Shaping a nanobody against a bacterial PUA domain

The target was a bacterial PUA domain-containing protein, or possibly one domain of it. Its site was a patch of β-strands and adjoining loops, mixing charged, polar and aliphatic side chains. The binder was a 126-residue nanobody.

Target sequence: MPKKGLAARERWIAFGTKPKGRISVDDGAKEALLNGKSLLSVGITVLEGNFETGDIVSVIDRESSEFARGKAGLSSKQLDKVKGSRYDKEIIHRDNIVIL

Starting nanobody: QVQLVESGGGLVQAGDSLRLSCAASGRTSSLNSMAWFRQAPGKEREFVAAISLEFDTTYYADSVRGRFTISKDNAKNTVNLRMNSLKSEDTAIYYCAARERPLPLYYRDPSRYDYWGQGTQVTVSS

This is the structural model for those sequences.
């Protein structure tokens, strides 16, 4: 359940559109997101769907449970090239992540 | 419950193509992903291909990439495996598997799948 008092942009991320894809993250990345950090490429394990920069994606943990949504900073094609590796830009900026 | 039934197996020659189908019945709306595994005589069951039913994302074992294609047909509640350029080492019993949750992190692991078919034999002669 999203936090009380979500801004309009956060409501659009969480409820305004159907996610175009889904990103699986490891435990370290989940902890980072829950602590208000951005999603980085190194914590990403599996991608599903075809999406572009700016599309909303679902974020799931290792148990396949959705715990966040966010506005992708890369396309799925770009992300597939860098996932699991160090990459200089965040995959989803913390301001574009909604914890569910 | 979900039941899976494979079909389309048979005896073919090396270089031939073959199409397997997996028909799902029961509470099929609960399924999120499906996969094909195979087991050759004397070997462990090994991953072949998987598909996300929500997003149509596909995954393949390296040994079949470029030759096999997994796809779904929502109208018939089936998942298909089109196998081109078959080799003798593709000889195996092919099993359909399904899972209610999104594709697992370890989608190659048979223990991560909830439902299994009985299998269909594919034999590739030289």
């Amino acid at each position: 359940m999203p936090k009380k008092g979500l801004a309009a942009r956060e409501r659009w991320i969480a409820f305004g559109t159907k996610p175009k894809g889904r990103i699986s993250v490891d435990d370290g990345a989940k902890e980072a997101l829950l602590n208000g950090k951005s999603l980085l490429s190194v914590g990403i394990t599996v991608l599903e769907g075809n999406f572009e920069t700016g599309d909303i994606v679902s974020v799931i943990d290792r148990e396949s449970s959705e715990f966040a949504r966010g506005k992708a900073g890369l396309s799925s094609k770009q992300l597939d090239k860098v996932k699991g590796s160090r990459y200089d830009k965040e995959i989803i900026h913390r301001d574009n992540i909604v914890i569910l | 419950q979900v039941q899976l039934v494979e079909s389309g197996g048979g005896l073919v020659q090396a270089g031939d193509s073959l199409r397997l189908s997996c028909a799902a019945s029961g509470r099929t709306s609960s399924l999120n992903s499906m996969a094909w595994f195979r087991q050759a005589p004397g070997k462990e069951r090994e991953f072949v291909a998987a598909i996300s039913l929500e997003f149509d994302t596909t995954y393949y074992a390296d040994s079949v990439r470029g030759r096999f294609t997994i796809s779904k047909d929502n109208a018939k509640n089936t998942v298909n495996l089109r196998m081109n350029s078959l080799k003798s080492e593709d000889t195996a019993i092919y099993y359909c598997a399904a899972r209610e949750r999104p594709l697992p992190l370890y989608y190659r692991d048979p223990s991560r799948y909830d439902y299994w078919g009985q299998g269909t034999q594919v034999t590739v002669s030289s």

All structures and outcomes described here were computed, and none was measured. Residues were numbered sequentially along each chain, without an antibody numbering scheme. Each variant was made from, and compared with, the best design so far, called the parent.

In the starting model, the nanobody's CDR2 loop gathered around target E48, with S52, F55 and T57 all against it, while binder E54 formed a salt bridge with target R22. Binder N32 in CDR1 hydrogen-bonded to the same arginine. CDR3 reached target R22, T45, E63 and S64.

Carrying S52V and T57N in CDR2, the binder was predicted to interact far more weakly than the parent. S52 had hydrogen-bonded to target E48, while T57 had rested against that glutamate and bonded to the backbone of target G49. The variant could not be placed reliably on the target. Valine has no hydroxyl to offer a carboxylate, which may have mattered, but the two mutations were not tested separately.

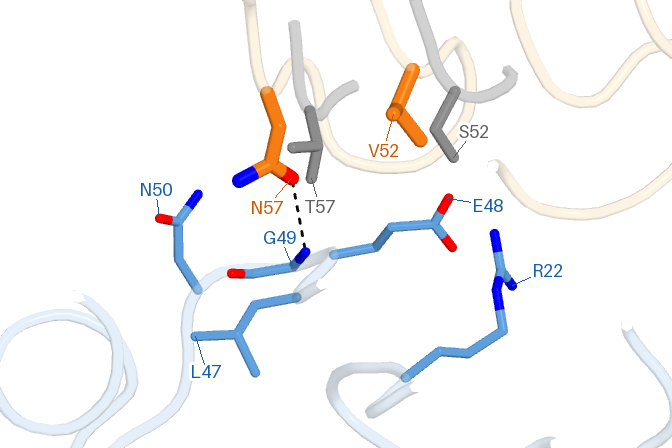
S52V and T57N near target R22, E48 and G49, with old side chains gray, new ones orange and target residues blue. Throughout, dashed lines are the polar contacts of just the one model drawn; the text follows the consensus of the predictions, so the two can differ.

The pairing of T57Y with L103V brought a large regression in predicted binding. T57 had fitted beside target E48 and G49, whereas L103 in CDR3 had only grazed target E48 and S64. No dependable binding position emerged. A tyrosine ring might not fit where threonine did, though either mutation could have been responsible.

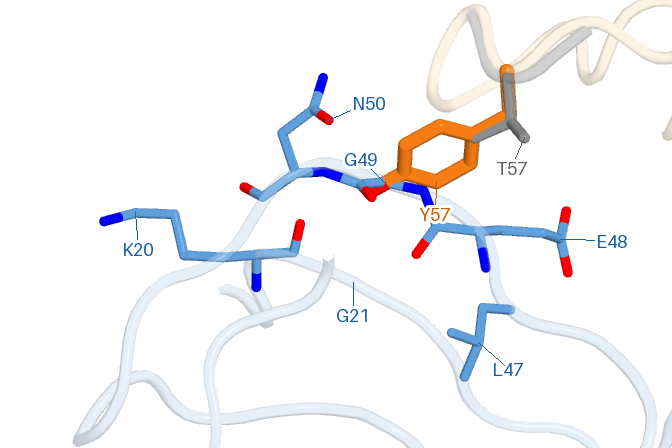
T57Y laid onto the parent's pose, near target L47, E48 and G49.

According to the prediction, the P102I variant bound far worse than the parent. This CDR3 proline had lain against target R22 and S64, and without it the model found no convincing complex. Isoleucine is also nonpolar, so the loss suggested a need for proline's compact ring or its restraint on the backbone.

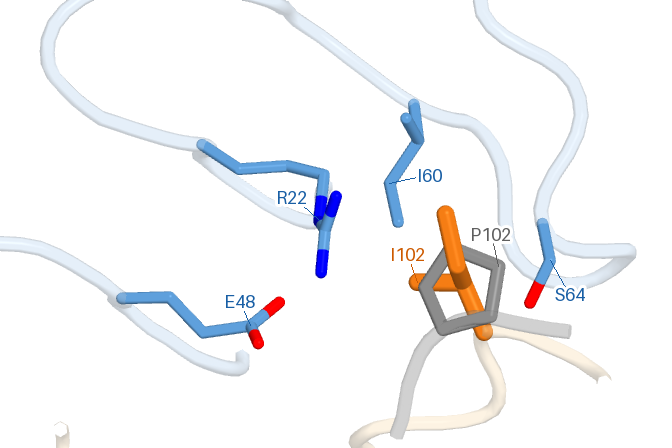
P102I with target R22, E48, I60 and S64.

With D56E and L105K, predicted binding improved. Position 56 in CDR2 made no lasting target contact with either acid. In CDR3, K105 leaned on target T45 as leucine had, while binder Y59 lost its contact with target V46. Lysine can provide a nonpolar stem while keeping its charge in water, but the contacts did not explain the gain. Both mutations were carried forward.

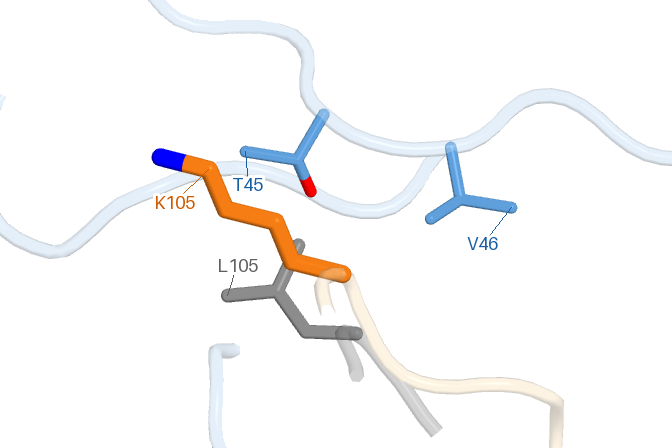
L105K beside target T45 and V46.

The variant with S52D and P102G was computed to be a much weaker binder than its parent. The serine's bond to target E48 and the proline's fit against target R22, I60 and S64 gave way to an uncertain pose. Aspartate would put a negative charge beside a glutamate, and glycine would loosen CDR3, so both were plausible causes.

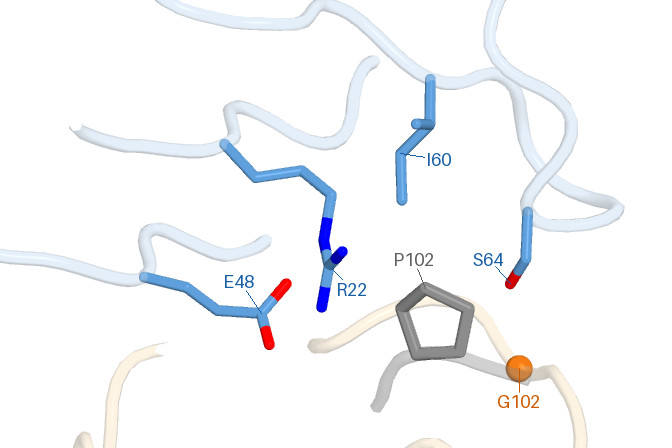
P102G laid onto the parent's pose, near target R22, I60 and S64.

Carrying Y59W and Y107F, the binder formed a far stronger predicted interaction than the parent. Y59 in CDR2 had hydrogen-bonded to the backbone of target L47, whereas W59 lay against target E48. Position 107 in CDR3 had no steady contact before or after. The broad indole may have covered the glutamate's carbon chain well enough to outweigh the lost bond, although its share of the gain was not isolated. This variant became the parent.

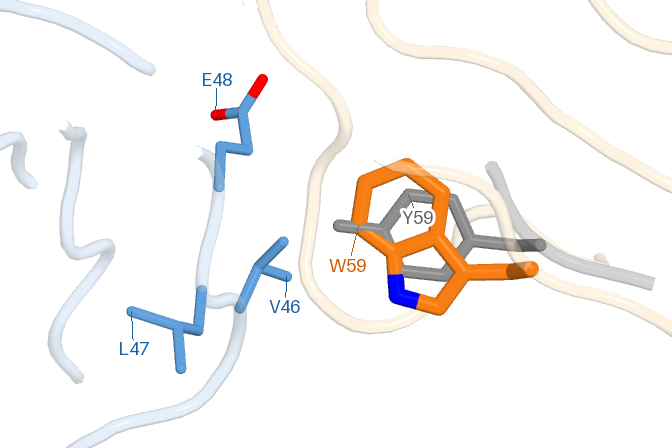
Y59W with target V46, L47 and E48.

R101Y in CDR3 caused a large regression in modelled binding. The arginine had hydrogen-bonded to the backbone of target E63 and rested against target S64, and tyrosine kept only the latter contact. A long, flexible hydrogen-bond donor apparently suited this target loop better than a rigid ring.

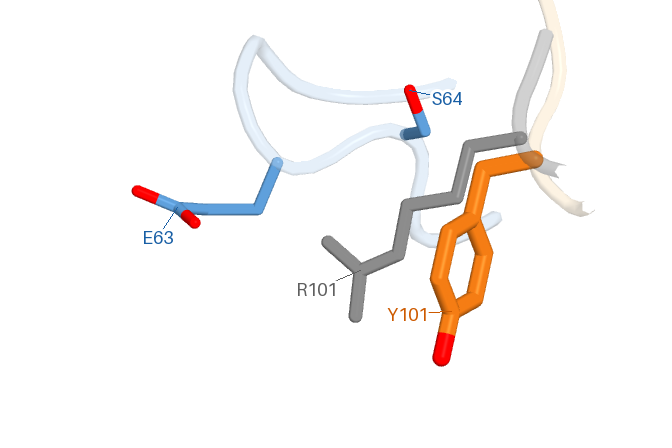
R101Y beside target E63 and S64.

The prediction had the variant with K105R and F107N binding far worse than the parent. Lysine had sat against target T45, but arginine only brushed target T45, V46 and R62. N107, like the phenylalanine, made no steady contact. Binder S52, R101 and P102 also lost close contact with target E48, S64 and I60, respectively. Retaining the positive charge was not enough to preserve this interface.

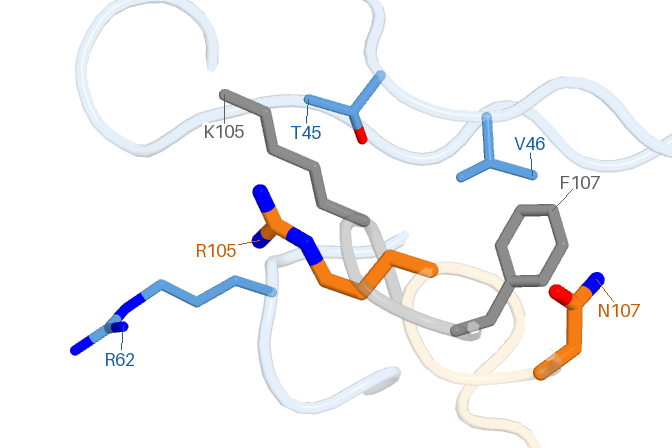
K105R and F107N with target T45, V46 and R62.

With E54Y and F55Y, predicted binding deteriorated sharply. E54 had supplied the salt bridge to target R22, and F55 had nestled among target K20, G21, R22, E48 and G49. The variant had no trustworthy placement. Losing the charge pair or pushing a hydroxyl into a snug space could each account for this.

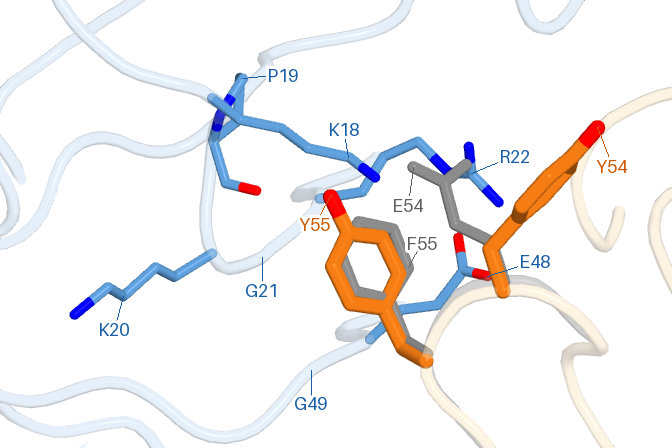
E54Y and F55Y laid onto the parent's pose, near target K20, G21, R22, E48 and G49.

The P104V variant was built from the same parent and was predicted to be the stronger binder. P104 in CDR3 had hardly reached target V46, whereas valine settled against target R62 and S64. Binder R99 and R101 gained hydrogen bonds to target S64 and S65, respectively, and binder F107 now met target V46. Releasing this proline's constraint probably let the loop seat more closely. The mutation was kept in the new parent.

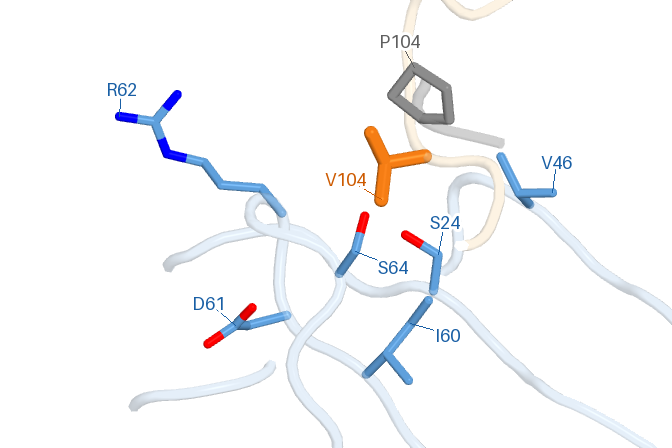
P104V with target V46, R62 and S64.

Carrying K105N, the binder had a far weaker predicted interaction than the parent. Asparagine only skimmed target T45 and V46, and close contacts from binder S52 to target E48 and binder F107 to target V46 disappeared. Leucine and lysine had both lain against the target threonine, suggesting that asparagine offered too little nonpolar reach.

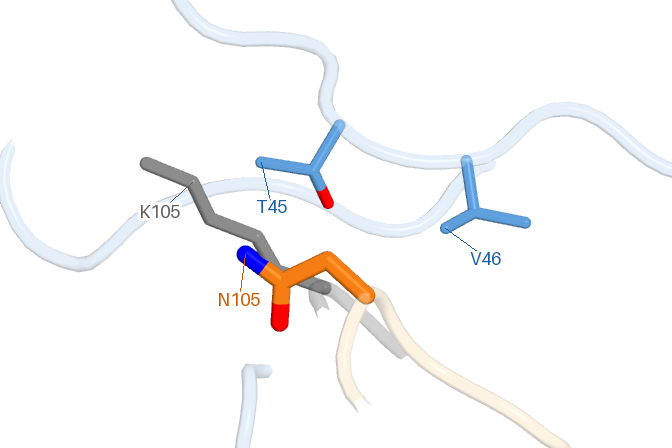
K105N beside target T45 and V46.

Combining S52A with F55P produced a large regression in computed binding. The mutations removed the hydroxyl bonded to target E48 and the aromatic ring lying between that residue and target R22, and the model could not settle on a pose. Proline might also have distorted CDR2, but the effects could not be separated.

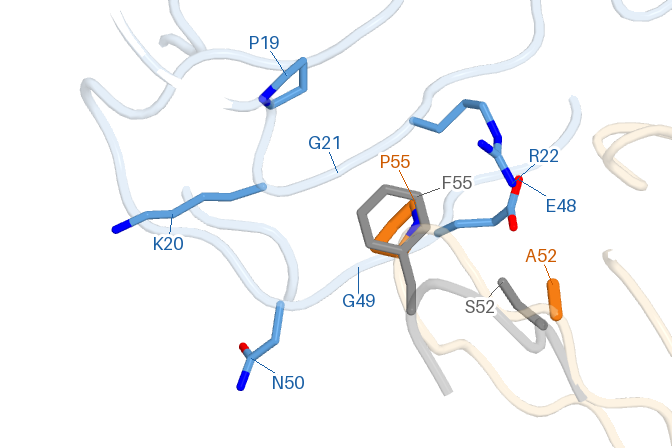
S52A and F55P laid onto the parent's pose, near target K20, G21, R22, E48 and G49.

According to the prediction, the variant with P102Y and L103I bound far worse than the parent. Tyrosine retained proline's contacts with target R22, I60 and S64, including a hydrogen bond from the binder backbone to that serine. Isoleucine even pressed against target E48, which leucine had only grazed. The contacts therefore did not explain the loss.

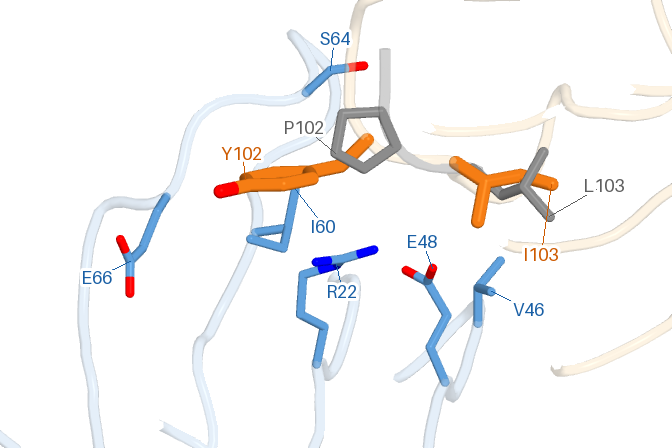
P102Y and L103I with target R22, E48, I60 and S64.

With P102V and L103I, modelled binding deteriorated greatly. Valine kept the contacts with target R22 and I60 and the backbone bond to target S64, but no longer lay against that serine. I103 remained marginal, like leucine. Binder R99 and R101 lost their bonds to target S64 and S65, and binder V104 left target R62. This pattern suggested that CDR3 had shifted, through either mutation or both.

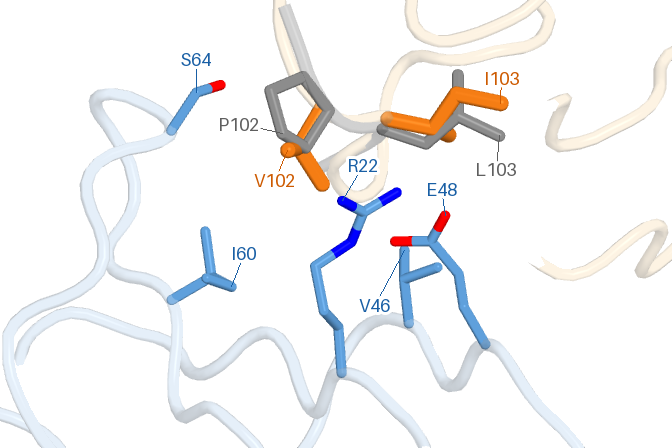
P102V and L103I with target R22, E48, I60 and S64.

The L103F variant was predicted to be a much weaker binder than its parent. Leucine had lightly touched target S24, V46, E48 and I60. Phenylalanine gained a hydrogen bond from its backbone to target S24, but its ring found no firm contact. The contacts gave no clear cause, although leucine's shape may have helped organize the loop.

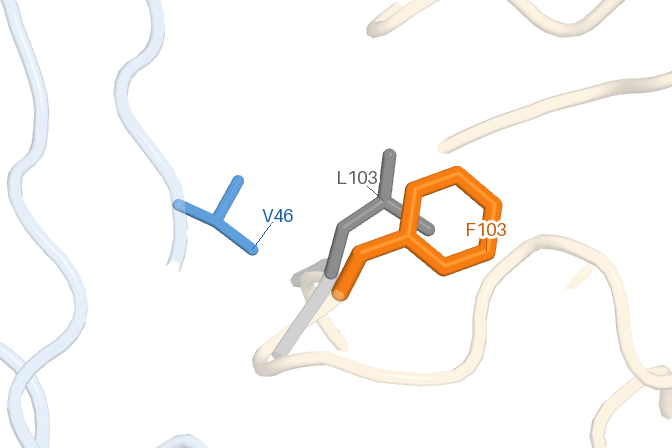
L103F near target V46.

Carrying R99T in CDR3, the binder was expected to interact far more weakly than the parent. Threonine lost the arginine's hydrogen bond to target S64, presumably for lack of reach. Binder R112 bonded to that serine instead, and binder V104 gained contacts with target S24 and I60. However, binder R101 lost its hold on target E63 and S64, and binder S52 sat less closely against target E48. The new contacts apparently did not compensate.

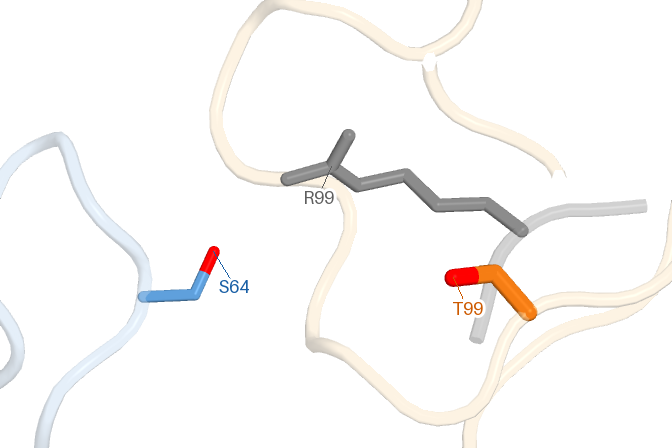
R99T near target S64.

F55Q together with P102G gave a large regression in predicted binding. Both original rings had rested on target R22, with F55 also reaching target E48 and P102 reaching target I60 and S64. No reliable pose remained. Glutamine and glycine probably could not replace that nonpolar surface, though their individual costs were unresolved.

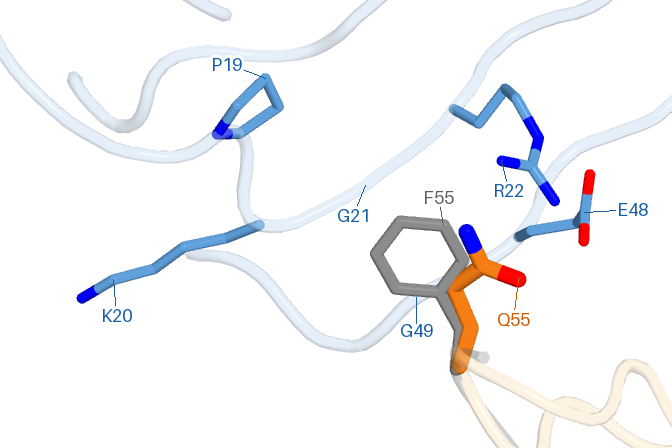
F55Q laid onto the parent's pose, near target K20, G21, R22, E48 and G49.

The model had the L103K variant binding far worse than the parent. Leucine's light contacts had included target V46 and I60, and with lysine the binding position became uncertain. A charge may have been unwelcome there, but the loss with phenylalanine suggested that shape mattered too.

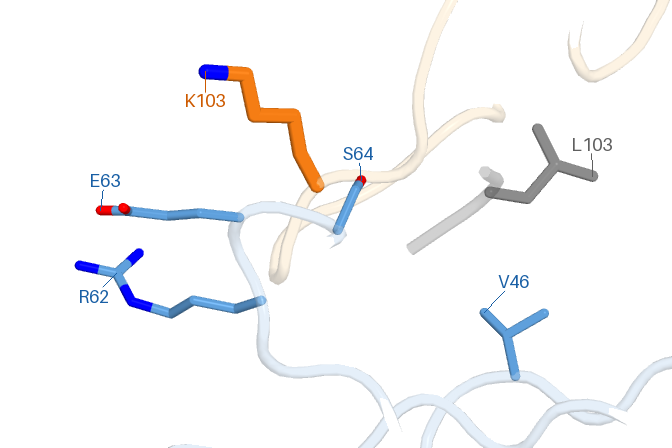
L103K laid onto the parent's pose, near target V46, R62, E63 and S64.

The best design overall was the P104V variant, which carried D56E, Y59W, P104V, L105K and Y107F. It was predicted to bind far better than the starting nanobody, with a confidently modelled interface.

Final nanobody: QVQLVESGGGLVQAGDSLRLSCAASGRTSSLNSMAWFRQAPGKEREFVAAISLEFETTWYADSVRGRFTISKDNAKNTVNLRMNSLKSEDTAIYYCAARERPLVKYFRDPSRYDYWGQGTQVTVSS

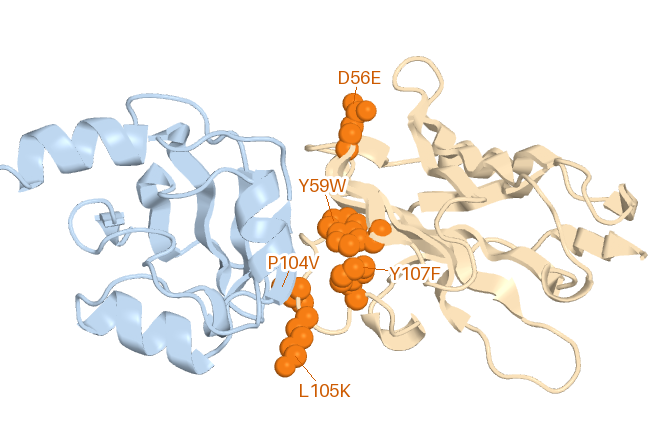
The final complex, with the target pale blue, the binder pale orange and side chains differing from the start as orange spheres.

For this target, the predictions favored a CDR2 that surrounded target E48 and paired a charge with target R22. That meant small hydroxyl side chains at binder positions 52 and 57, an acid at 54, phenylalanine at 55 and tryptophan at 59. These positions were only changed in paired mutations, so their individual importance remained an inference.

In CDR3, the predictions favored arginines at 99 and 101 for hydrogen bonding to the target's E63–S65 loop, proline at 102 against target R22, I60 and S64, and leucine at 103 despite its light contacts. Valine was preferred to proline at 104, while lysine at 105 and phenylalanine at 107 covered target T45 and V46. The changes to avoid were replacing P102, L103 or either arginine, putting a short polar residue at 105, and stripping CDR2 of its hydroxyls, its salt bridge or its phenyl ring.